# Nanobody mutants against a CBS domain-containing protein

The target was a CBS domain-containing protein from Desulfovibrionaceae, or possibly one domain of it. Its site comprised helical residues, including L4, W8, D9, L10, D148, K151 and T152, the strand residue E136, and loop residues such as M1, L5, R6, E13, P113 and H114.

Target sequence: MLDLLRAWDLAQEDLLILRPDEDLASAVRKLLERAESHPGSPCGIVEDENGRFLGTLSTHRALRAIGGAIEKAGIFESSRQIDVDRAVHALCRMVGGHTVRDHMFTRVLEVAPHTPLPEILRRFADNMGHFAVVTEAGRALGLLELDDVFKTFAASMLSERPINC

Starting nanobody sequence: QVQLQESGGGLVQPGGSLRLSCAASGSISSITSMGWYRQAPGKQREQVATIKTSGSTLYADSVKGRFTISRDNAKNTVYLQMNSLKPEDTAVYYCNALLLLRPYLRGGSWGQGTQVTVSS

A model of the two together, with the target as the first chain:
């Protein structure tokens, strides 16, 4: 059963599309809105003007952008004379003006629609991302979450028989 | 549970056509996709054509352009129109329904299989 499941079978088709020139604050707002309506951690698909897949922007990537600015600024190595809350707010405002392209993840695990689920698991083991994108001819067809793949194999691990509803 | 009733198999000459049907009944609200897999003697079962409730389809490369899957949502039935049949299409064809409840995959149901034989 698990060897018959394909990337296409598990992939979400309702994609959040982002543009590379969109500012990060706008993209973050869209991620927050999506999190309210969809279970799991939201992830945006970045496409160029022709619909070509460029990369992804997850909540993790957005947090890395802010965290990187904080680390670079050395805020926590400073004396007690610095108002940390105000400094962090200013850095968040600055980072919000960056583009999606500045912070998108481009080494995305891409899988074909026919990719068998065990192969997807193997590829996740070689890739540190939380998402795979189902692509065909340079276009994103769907988003595959590591959590959904994990839950499918976890159900098999916890059952004495193969999953067969 | 989901029950699947297949029909439409048979013997046909090369170049001929057949139409397979699969009607789903029971706990059908959880079905996210339905489709057809096939298994020839001595071979592993392989995906042929699947369709999501959204209407999105996936075909095996070997059948693209010759086979068409469609869905009648009112009847909870999927059809596989098989044209330009070749001897290598000879197999038992199985209907499958996947049940995917967020956040969990619940599994699938299979039909009994229907034989398709393409020979002169």
């Amino acid at each position: 059963m698990l060897d018959l499941l394909r990337a296409w079978d598990l992939a979400q088709e309702d994609l959040l599309i982002l543009r590379p020139d969109e500012d990060l604050a706008s993209a973050v707002r869209k991620l927050l809105e999506r999190a309210e309506s969809h279970p799991g951690s939201p992830c945006g698909i970045v496409e160029d003007e022709n619909g070509r897949f460029l990369g992804t922007l997850s909540t993790h990537r957005a947090l890395r952008a802010i965290g990187g600015a904080i680390e670079k600024a050395g805020i926590f190595e400073s004396s007690r004379q610095i108002d940390v809350d105000r400094a962090v707010h200013a850095l968040c405002r600055m980072v919000g003006g960056h583009t999606v392209r500045d912070h998108m993840f481009t080494r995305v695990l891409e899988v074909a629609p026919h990719t068998p689920l065990p192969e997807i698991l193997r590829r996740f083991a070689d890739n540190m991302g939380h998402f795979a994108v189902v692509t065909e001819a340079g276009r994103a067809l769907g988003l595959l979450e590591l959590d959904d793949v994990f839950k499918t194999f976890a159900a098999s691990m916890l059952s004495e028989r193969p999953i067969n509803c | 549970q989901v029950q699947l009733q297949e029909s439409g198999g048979g013997l046909v000459q090369p170049g001929g056509s057949l139409r397979l049907s699969c009607a789903a009944s029971g706990s059908i609200s959880s079905i996210t996709s339905m489709g057809w897999y096939r298994q020839a003697p001595g071979k592993q079962r392989e995906q042929v054509a699947t369709i999501k409730t959204s209407g999105s389809t996936l075909y095996a490369d070997s059948v693209k352009g010759r086979f068409t899957i469609s869905r009648d949502n009112a009847k909870n039935t999927v059809y596989l129109q098989m044209n330009s049949l070749k001897p290598e299409d000879t197999a038992v064809y199985y209907c499958n329904a996947l049940l995917l409840l967020r956040p969990y995959l619940r599994g699938g149901s299979w039909g009994q299989g229907t034989q398709v034989t393409v020979s002169s």

All structures and binding changes here were computed, and none was measured. Numbering runs sequentially along each chain, without an antibody scheme. Every mutation was made in the nanobody, on the best design so far, called the working design.

At the start, the nanobody's CDR2 gathered around target W8 and E13, while its CDR3 met target L5, D9 and K151.

## Mutant 1: I51V and S56R

In CDR2, I51 grazed target W8, and S56 hydrogen-bonded to target W8 and E13. The model suggested that I51V with S56R left affinity far lower than before. No reliable pose emerged. Arginine may have been too long for the serine's polar niche, but the valine could also have contributed.

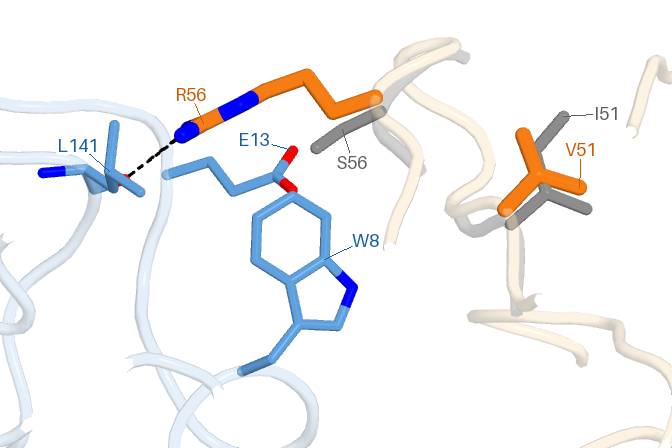
S56R and I51V near target W8, E13 and L141, with old side chains gray, new ones orange and target residues blue. Throughout, dashed lines are the polar contacts of just the one model drawn; only those that persist from model to model count as bonds in the text.

## Mutant 2: S33D

S33, in CDR1, lightly touched target W8 and D9. According to the prediction, the S33D variant bound worse than the working design. It could not be placed with confidence. A carboxylate so close to target D9 would plausibly be repelled.

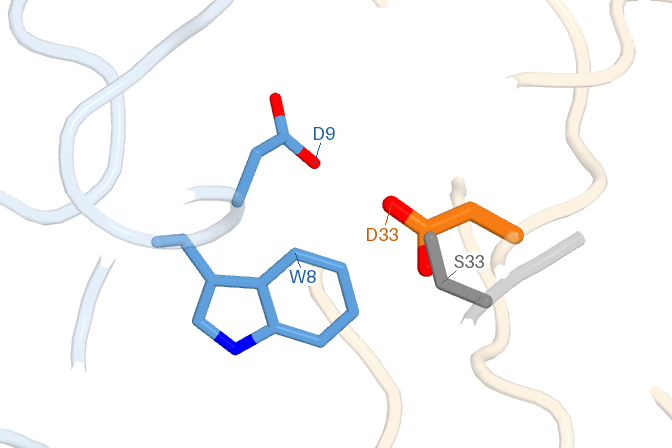
S33D beside target W8 and D9.

## Mutant 3: R106Y

R106, in CDR3, only brushed target I163. Here R106Y raised predicted binding, and the mutant became the working design. The tyrosine lay against target L5, L10 and T152, a largely nonpolar patch that probably suited a ring better than a charge. Nearby, nanobody Y104 gained a hydrogen bond to target D148 and nanobody L105 reached target A155, although CDR2 gave up hydrogen bonds to target W8 and A11.

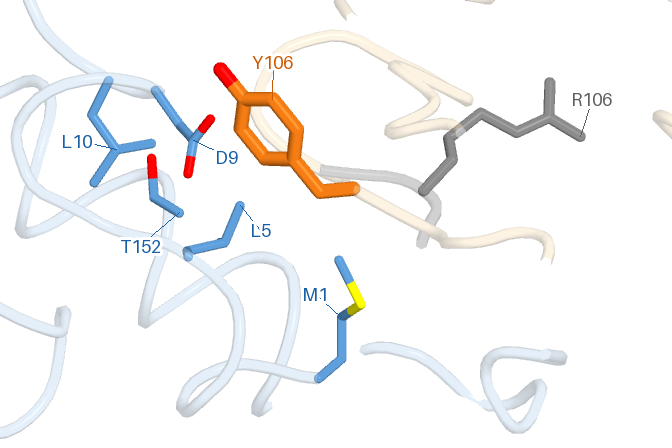
R106Y among target M1, L5, D9, L10 and T152, with the old binder laid onto the new pose.

## Mutant 4: L58E and G107K

L58, in CDR2, rested against target W8, P113 and H114, while G107, in CDR3, skimmed target M1. With L58E and G107K made, binding was likely to be much poorer. The model found no dependable pose. Putting a charge among those target rings could have been costly, though so could losing the flexible glycine.

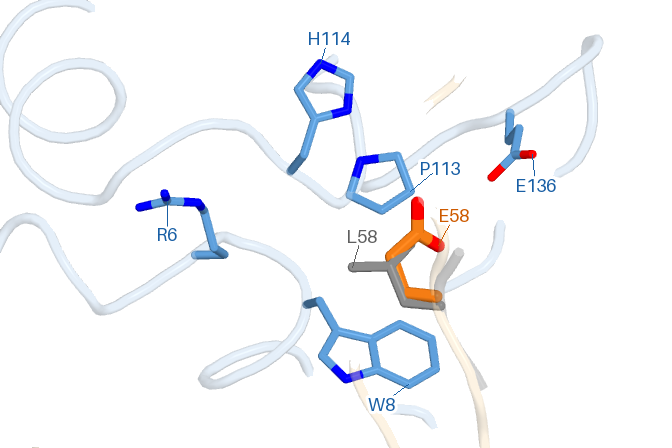
L58E with target R6, W8, P113, H114 and E136.

## Mutant 5: Y104T

Y104, in CDR3, hydrogen-bonded to target D148 and leaned on both it and target K151. Against the working design, Y104T likely lost on binding. Threonine kept only the K151 contact, and nanobody Y106 slipped off target T152. Despite having a hydroxyl, threonine was presumably too short to reach the aspartate.

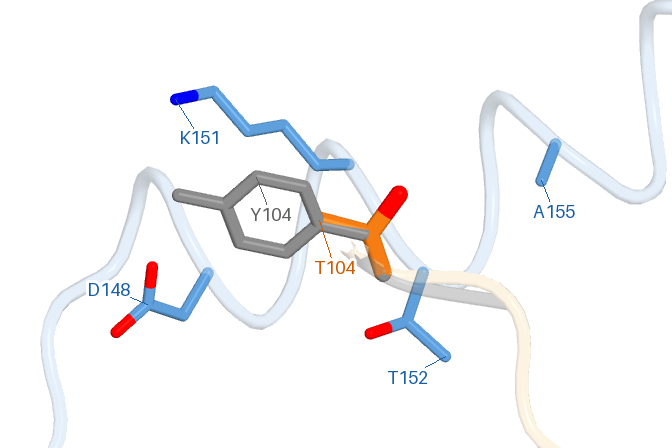
Y104T facing target D148, K151, T152 and A155.

## Mutant 6: T50W

T50, in CDR2, sat against target W8. The predicted affinity class for T50W was improved, and the mutation was carried forward. Tryptophan touched target R6 as well as W8, probably because its broad ring could span both side chains. Nanobody S33 also settled against target W8 and framework Q47 hydrogen-bonded to target R6, while nanobody S54 lost its bond to target E13.

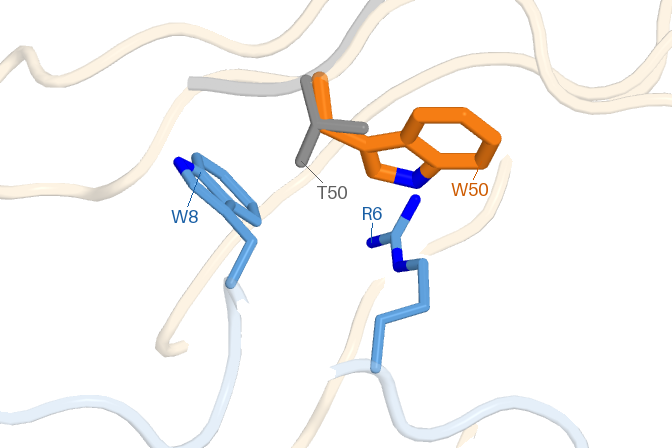
T50W next to target R6 and W8.

## Mutant 7: T57M

T57, in CDR2, made only glancing contact with target W8. The model suggested that T57M left affinity about where it was, so the mutation was not kept. Methionine touched W8 just as faintly, and its extra length apparently found nothing to cover.

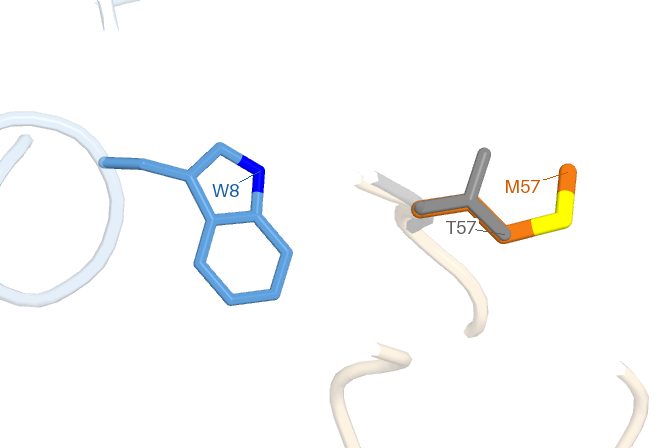
T57M near target W8.

## Mutant 8: L58Y and G107D

Nanobody L58 now contacted target R6, W8, P113 and H114, and G107 still skimmed target M1. According to the prediction, the L58Y and G107D variant bound worse than the working design. The aspartate met target M1, but the tyrosine retained only W8 and P113. Nanobody Q47 and the Y59 backbone lost their hydrogen bonds to target H114. The larger ring may have displaced that target loop, although neither mutation was tested alone.

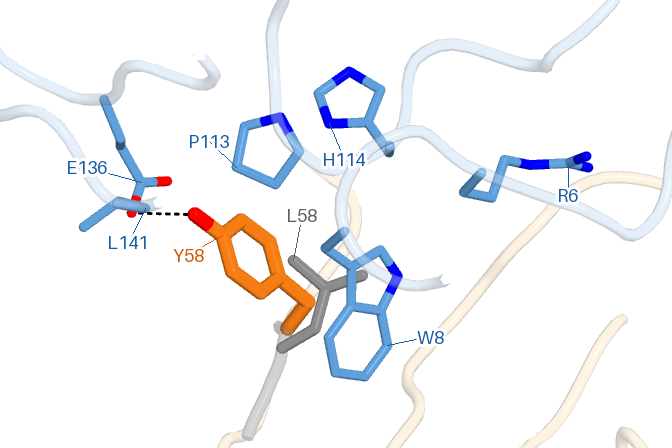
L58Y with target R6, W8, P113, H114, E136 and L141.

## Mutant 9: S30L and G108I

S30, in CDR1, had no lasting target contact, and G108, in CDR3, grazed target M1. Here S30L with G108I raised predicted binding, and both entered the working design. Isoleucine nestled against target M1 and L4, the leucine stayed clear of the target, and nanobody S54 regained its bond to target E13. The added nonpolar contact may have helped, but the gain could not be assigned to either mutation.

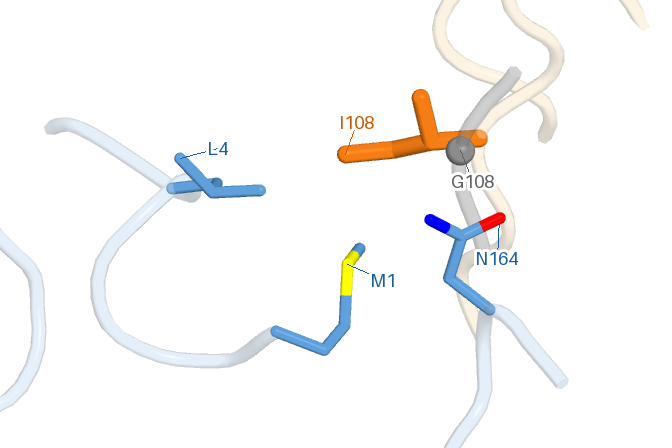
G108I near target M1, L4 and N164.

## Mutant 10: S29D and S54K

S29, in CDR1, made no persistent contact, while S54, in CDR2, hydrogen-bonded to target E13. With S29D and S54K made, binding was likely to be comparable, and neither was retained. Neither new side chain engaged the target steadily, though nanobody L105 picked up target S159. The serine's hydrogen bond seemed dispensable, perhaps because nanobody K52 and S56 already served E13.

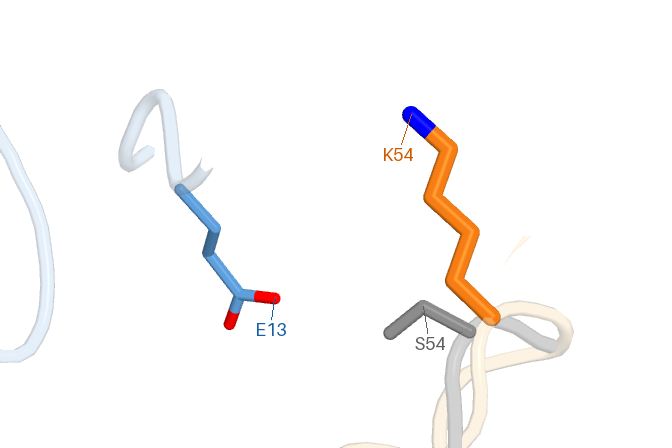
S54K near target E13.

## Mutant 11: L58K and Y106N

Nanobody L58 lay against target R6, W8, P113 and H114, and Y106 against target L5, L10 and T152. Against the working design, L58K with Y106N likely lost on binding by a wide margin. No trustworthy pose was obtained. Lysine brought a positive charge toward target R6, and asparagine removed a ring from a nonpolar patch. Either could have been responsible.

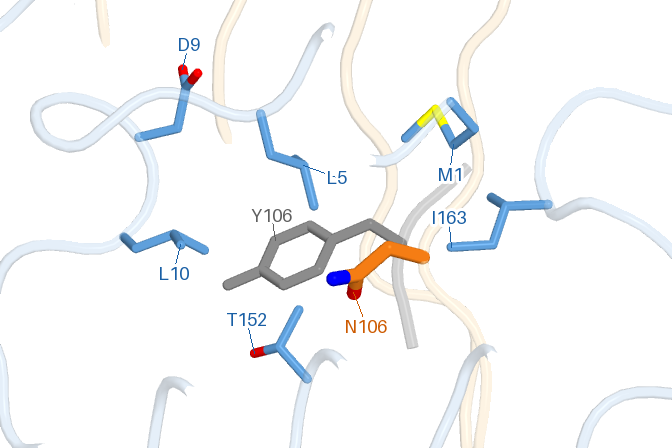
Y106N among target M1, L5, D9, L10, T152 and I163, with the variant laid onto the earlier design's pose.

## Mutant 12: S54K

Nanobody S54, the hydrogen-bond partner of target E13, was now changed alone. The predicted affinity class for S54K was essentially unaltered, and serine stayed. Again the lysine found no steady partner, and nanobody L105 gained target S159. A nearby opposite charge was evidently not enough to produce a salt bridge.

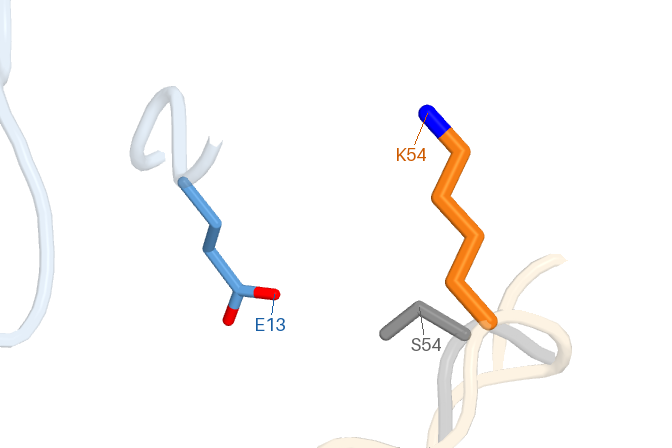
S54K alone, beside target E13.

## Mutant 13: I108N

I108, in CDR3, rested on target M1 and L4. The model suggested that I108N left affinity roughly where it was, and isoleucine was retained. Asparagine only brushed those residues, while framework Y37 met target L4 and Q47 closed against target R6. Either these contacts compensated or the isoleucine's packing mattered little.

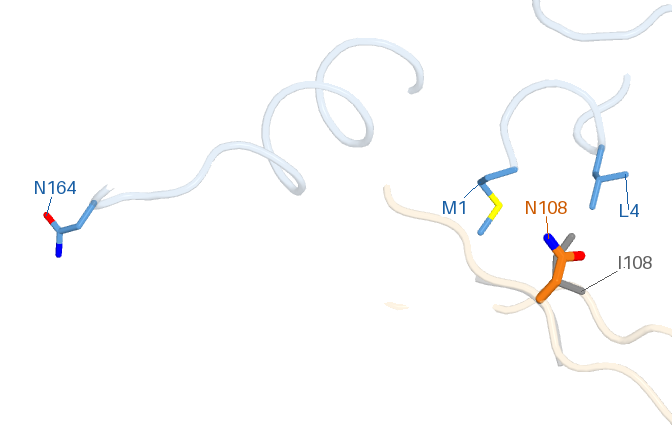
I108N near target M1, L4 and N164.

## Mutant 14: T57R

Nanobody T57 still lay at the fringe of target W8. According to the prediction, the T57R variant bound much like the working design, which stayed unchanged. Arginine made the same faint contact as threonine and methionine, suggesting that this side chain pointed mostly away from the target.

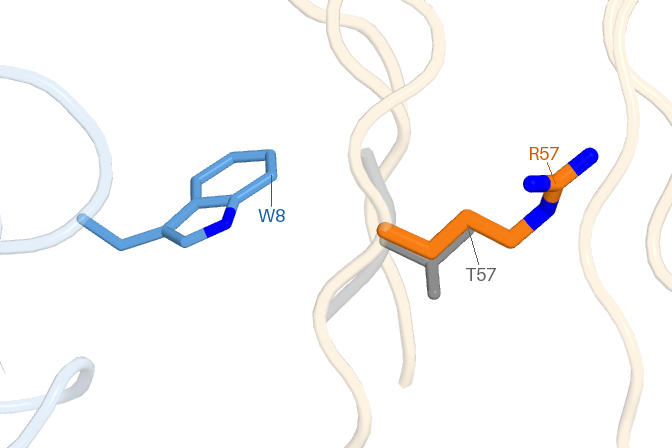
T57R near target W8.

## Mutant 15: W50T and Y106W

Nanobody W50 spanned target R6 and W8, and Y106 covered target L5, L10 and T152. Here W50T with Y106W lowered predicted binding. T50 kept only target W8, and W106 only target L5. Nanobody Q47 lost its bonds to target R6 and H114, and nanobody S33 left target W8. Undoing the earlier T50W gain could account for the decline, so the effect of Y106W remained unclear.

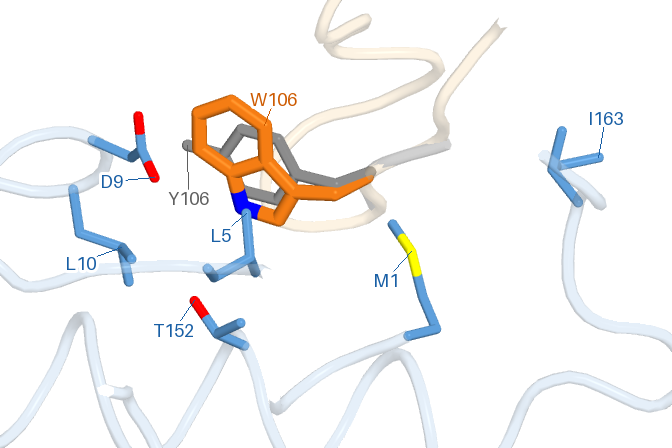
Y106W among target M1, L5, D9, L10, T152 and I163.

## Mutant 16: L98S and Y104T

In CDR3, L98 contacted target L5 and D9, while Y104 engaged target D148 and K151. With L98S and Y104T made, binding was likely to be far poorer. The complex had no convincing pose. Y104T alone had caused a smaller predicted loss in an earlier design, so stripping the leucine from target L5 probably added to the damage.

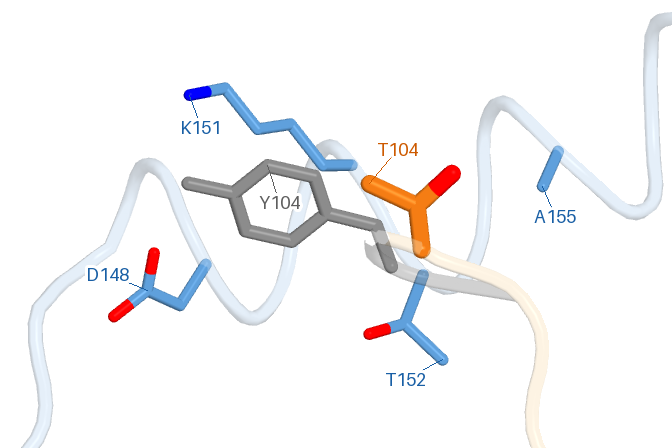
Y104T with target D148, K151, T152 and A155.

## Mutant 17: Y106H

Nanobody Y106 again started against target L5, L10 and T152. Against the working design, Y106H likely tied on binding, and it was not adopted. Histidine kept only the L5 contact. A ring against that leucine may therefore have been sufficient, with the reach to L10 and T152 adding little.

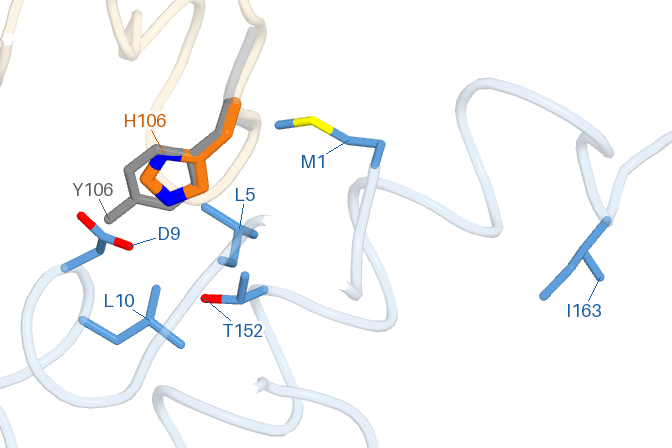
Y106H among target M1, L5, D9, L10, T152 and I163.

## Mutant 18: I108Y

Nanobody I108 lay against target M1 and L4. The predicted affinity class for I108Y was about unaltered, so isoleucine remained. Tyrosine gave up M1, kept L4 and hydrogen-bonded to the backbone of target L4 and L5, while nanobody Q47 closed against target R6. As with asparagine, the position seemed to tolerate quite different contacts.

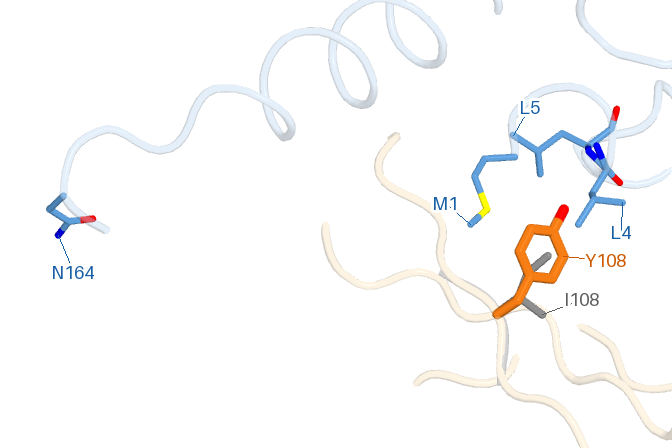
I108Y near target M1, L4, L5 and N164.

## The final design

The best design was mutant 9, carrying S30L, T50W, R106Y and G108I. It was predicted to bind far better than the starting nanobody, with moderate confidence in the modelled interface.

Final nanobody sequence: QVQLQESGGGLVQPGGSLRLSCAASGSISLITSMGWYRQAPGKQREQVAWIKTSGSTLYADSVKGRFTISRDNAKNTVYLQMNSLKPEDTAVYYCNALLLLRPYLYGISWGQGTQVTVSS

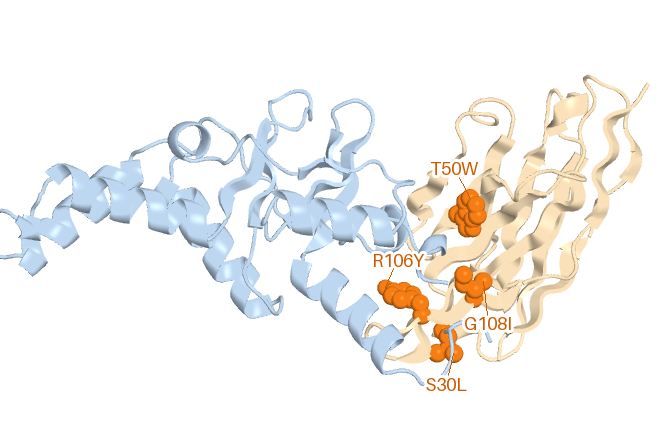
The whole final complex, with the target pale blue, the binder pale orange and side chains that differ from the start as orange spheres.

## What the target wants from a binder

The predictions favored rings and nonpolar side chains in two regions. Around target R6 and W8, they preferred tryptophan at nanobody position 50, with L58 reaching toward target P113 and H114. In CDR3, they favored tyrosine or histidine at 106 against target L5, tyrosine at 104 against target D148 and K151, and probably leucine at 98. Nanobody K52 with target E13, K64 with target E136, and Q47 with target R6 and H114 supplied polar contacts, though these positions were never varied.

Nanobody positions 54, 57 and 108 accepted the substitutions tried without predicted benefit, and the individual contributions of S30L and G108I stayed unresolved. The predictions argued against aspartate at nanobody position 33, near target D9, and against shortening Y104 to threonine. They also favored leaving nanobody I51, S56, L58 and G107 alone, although those were only changed in double mutants.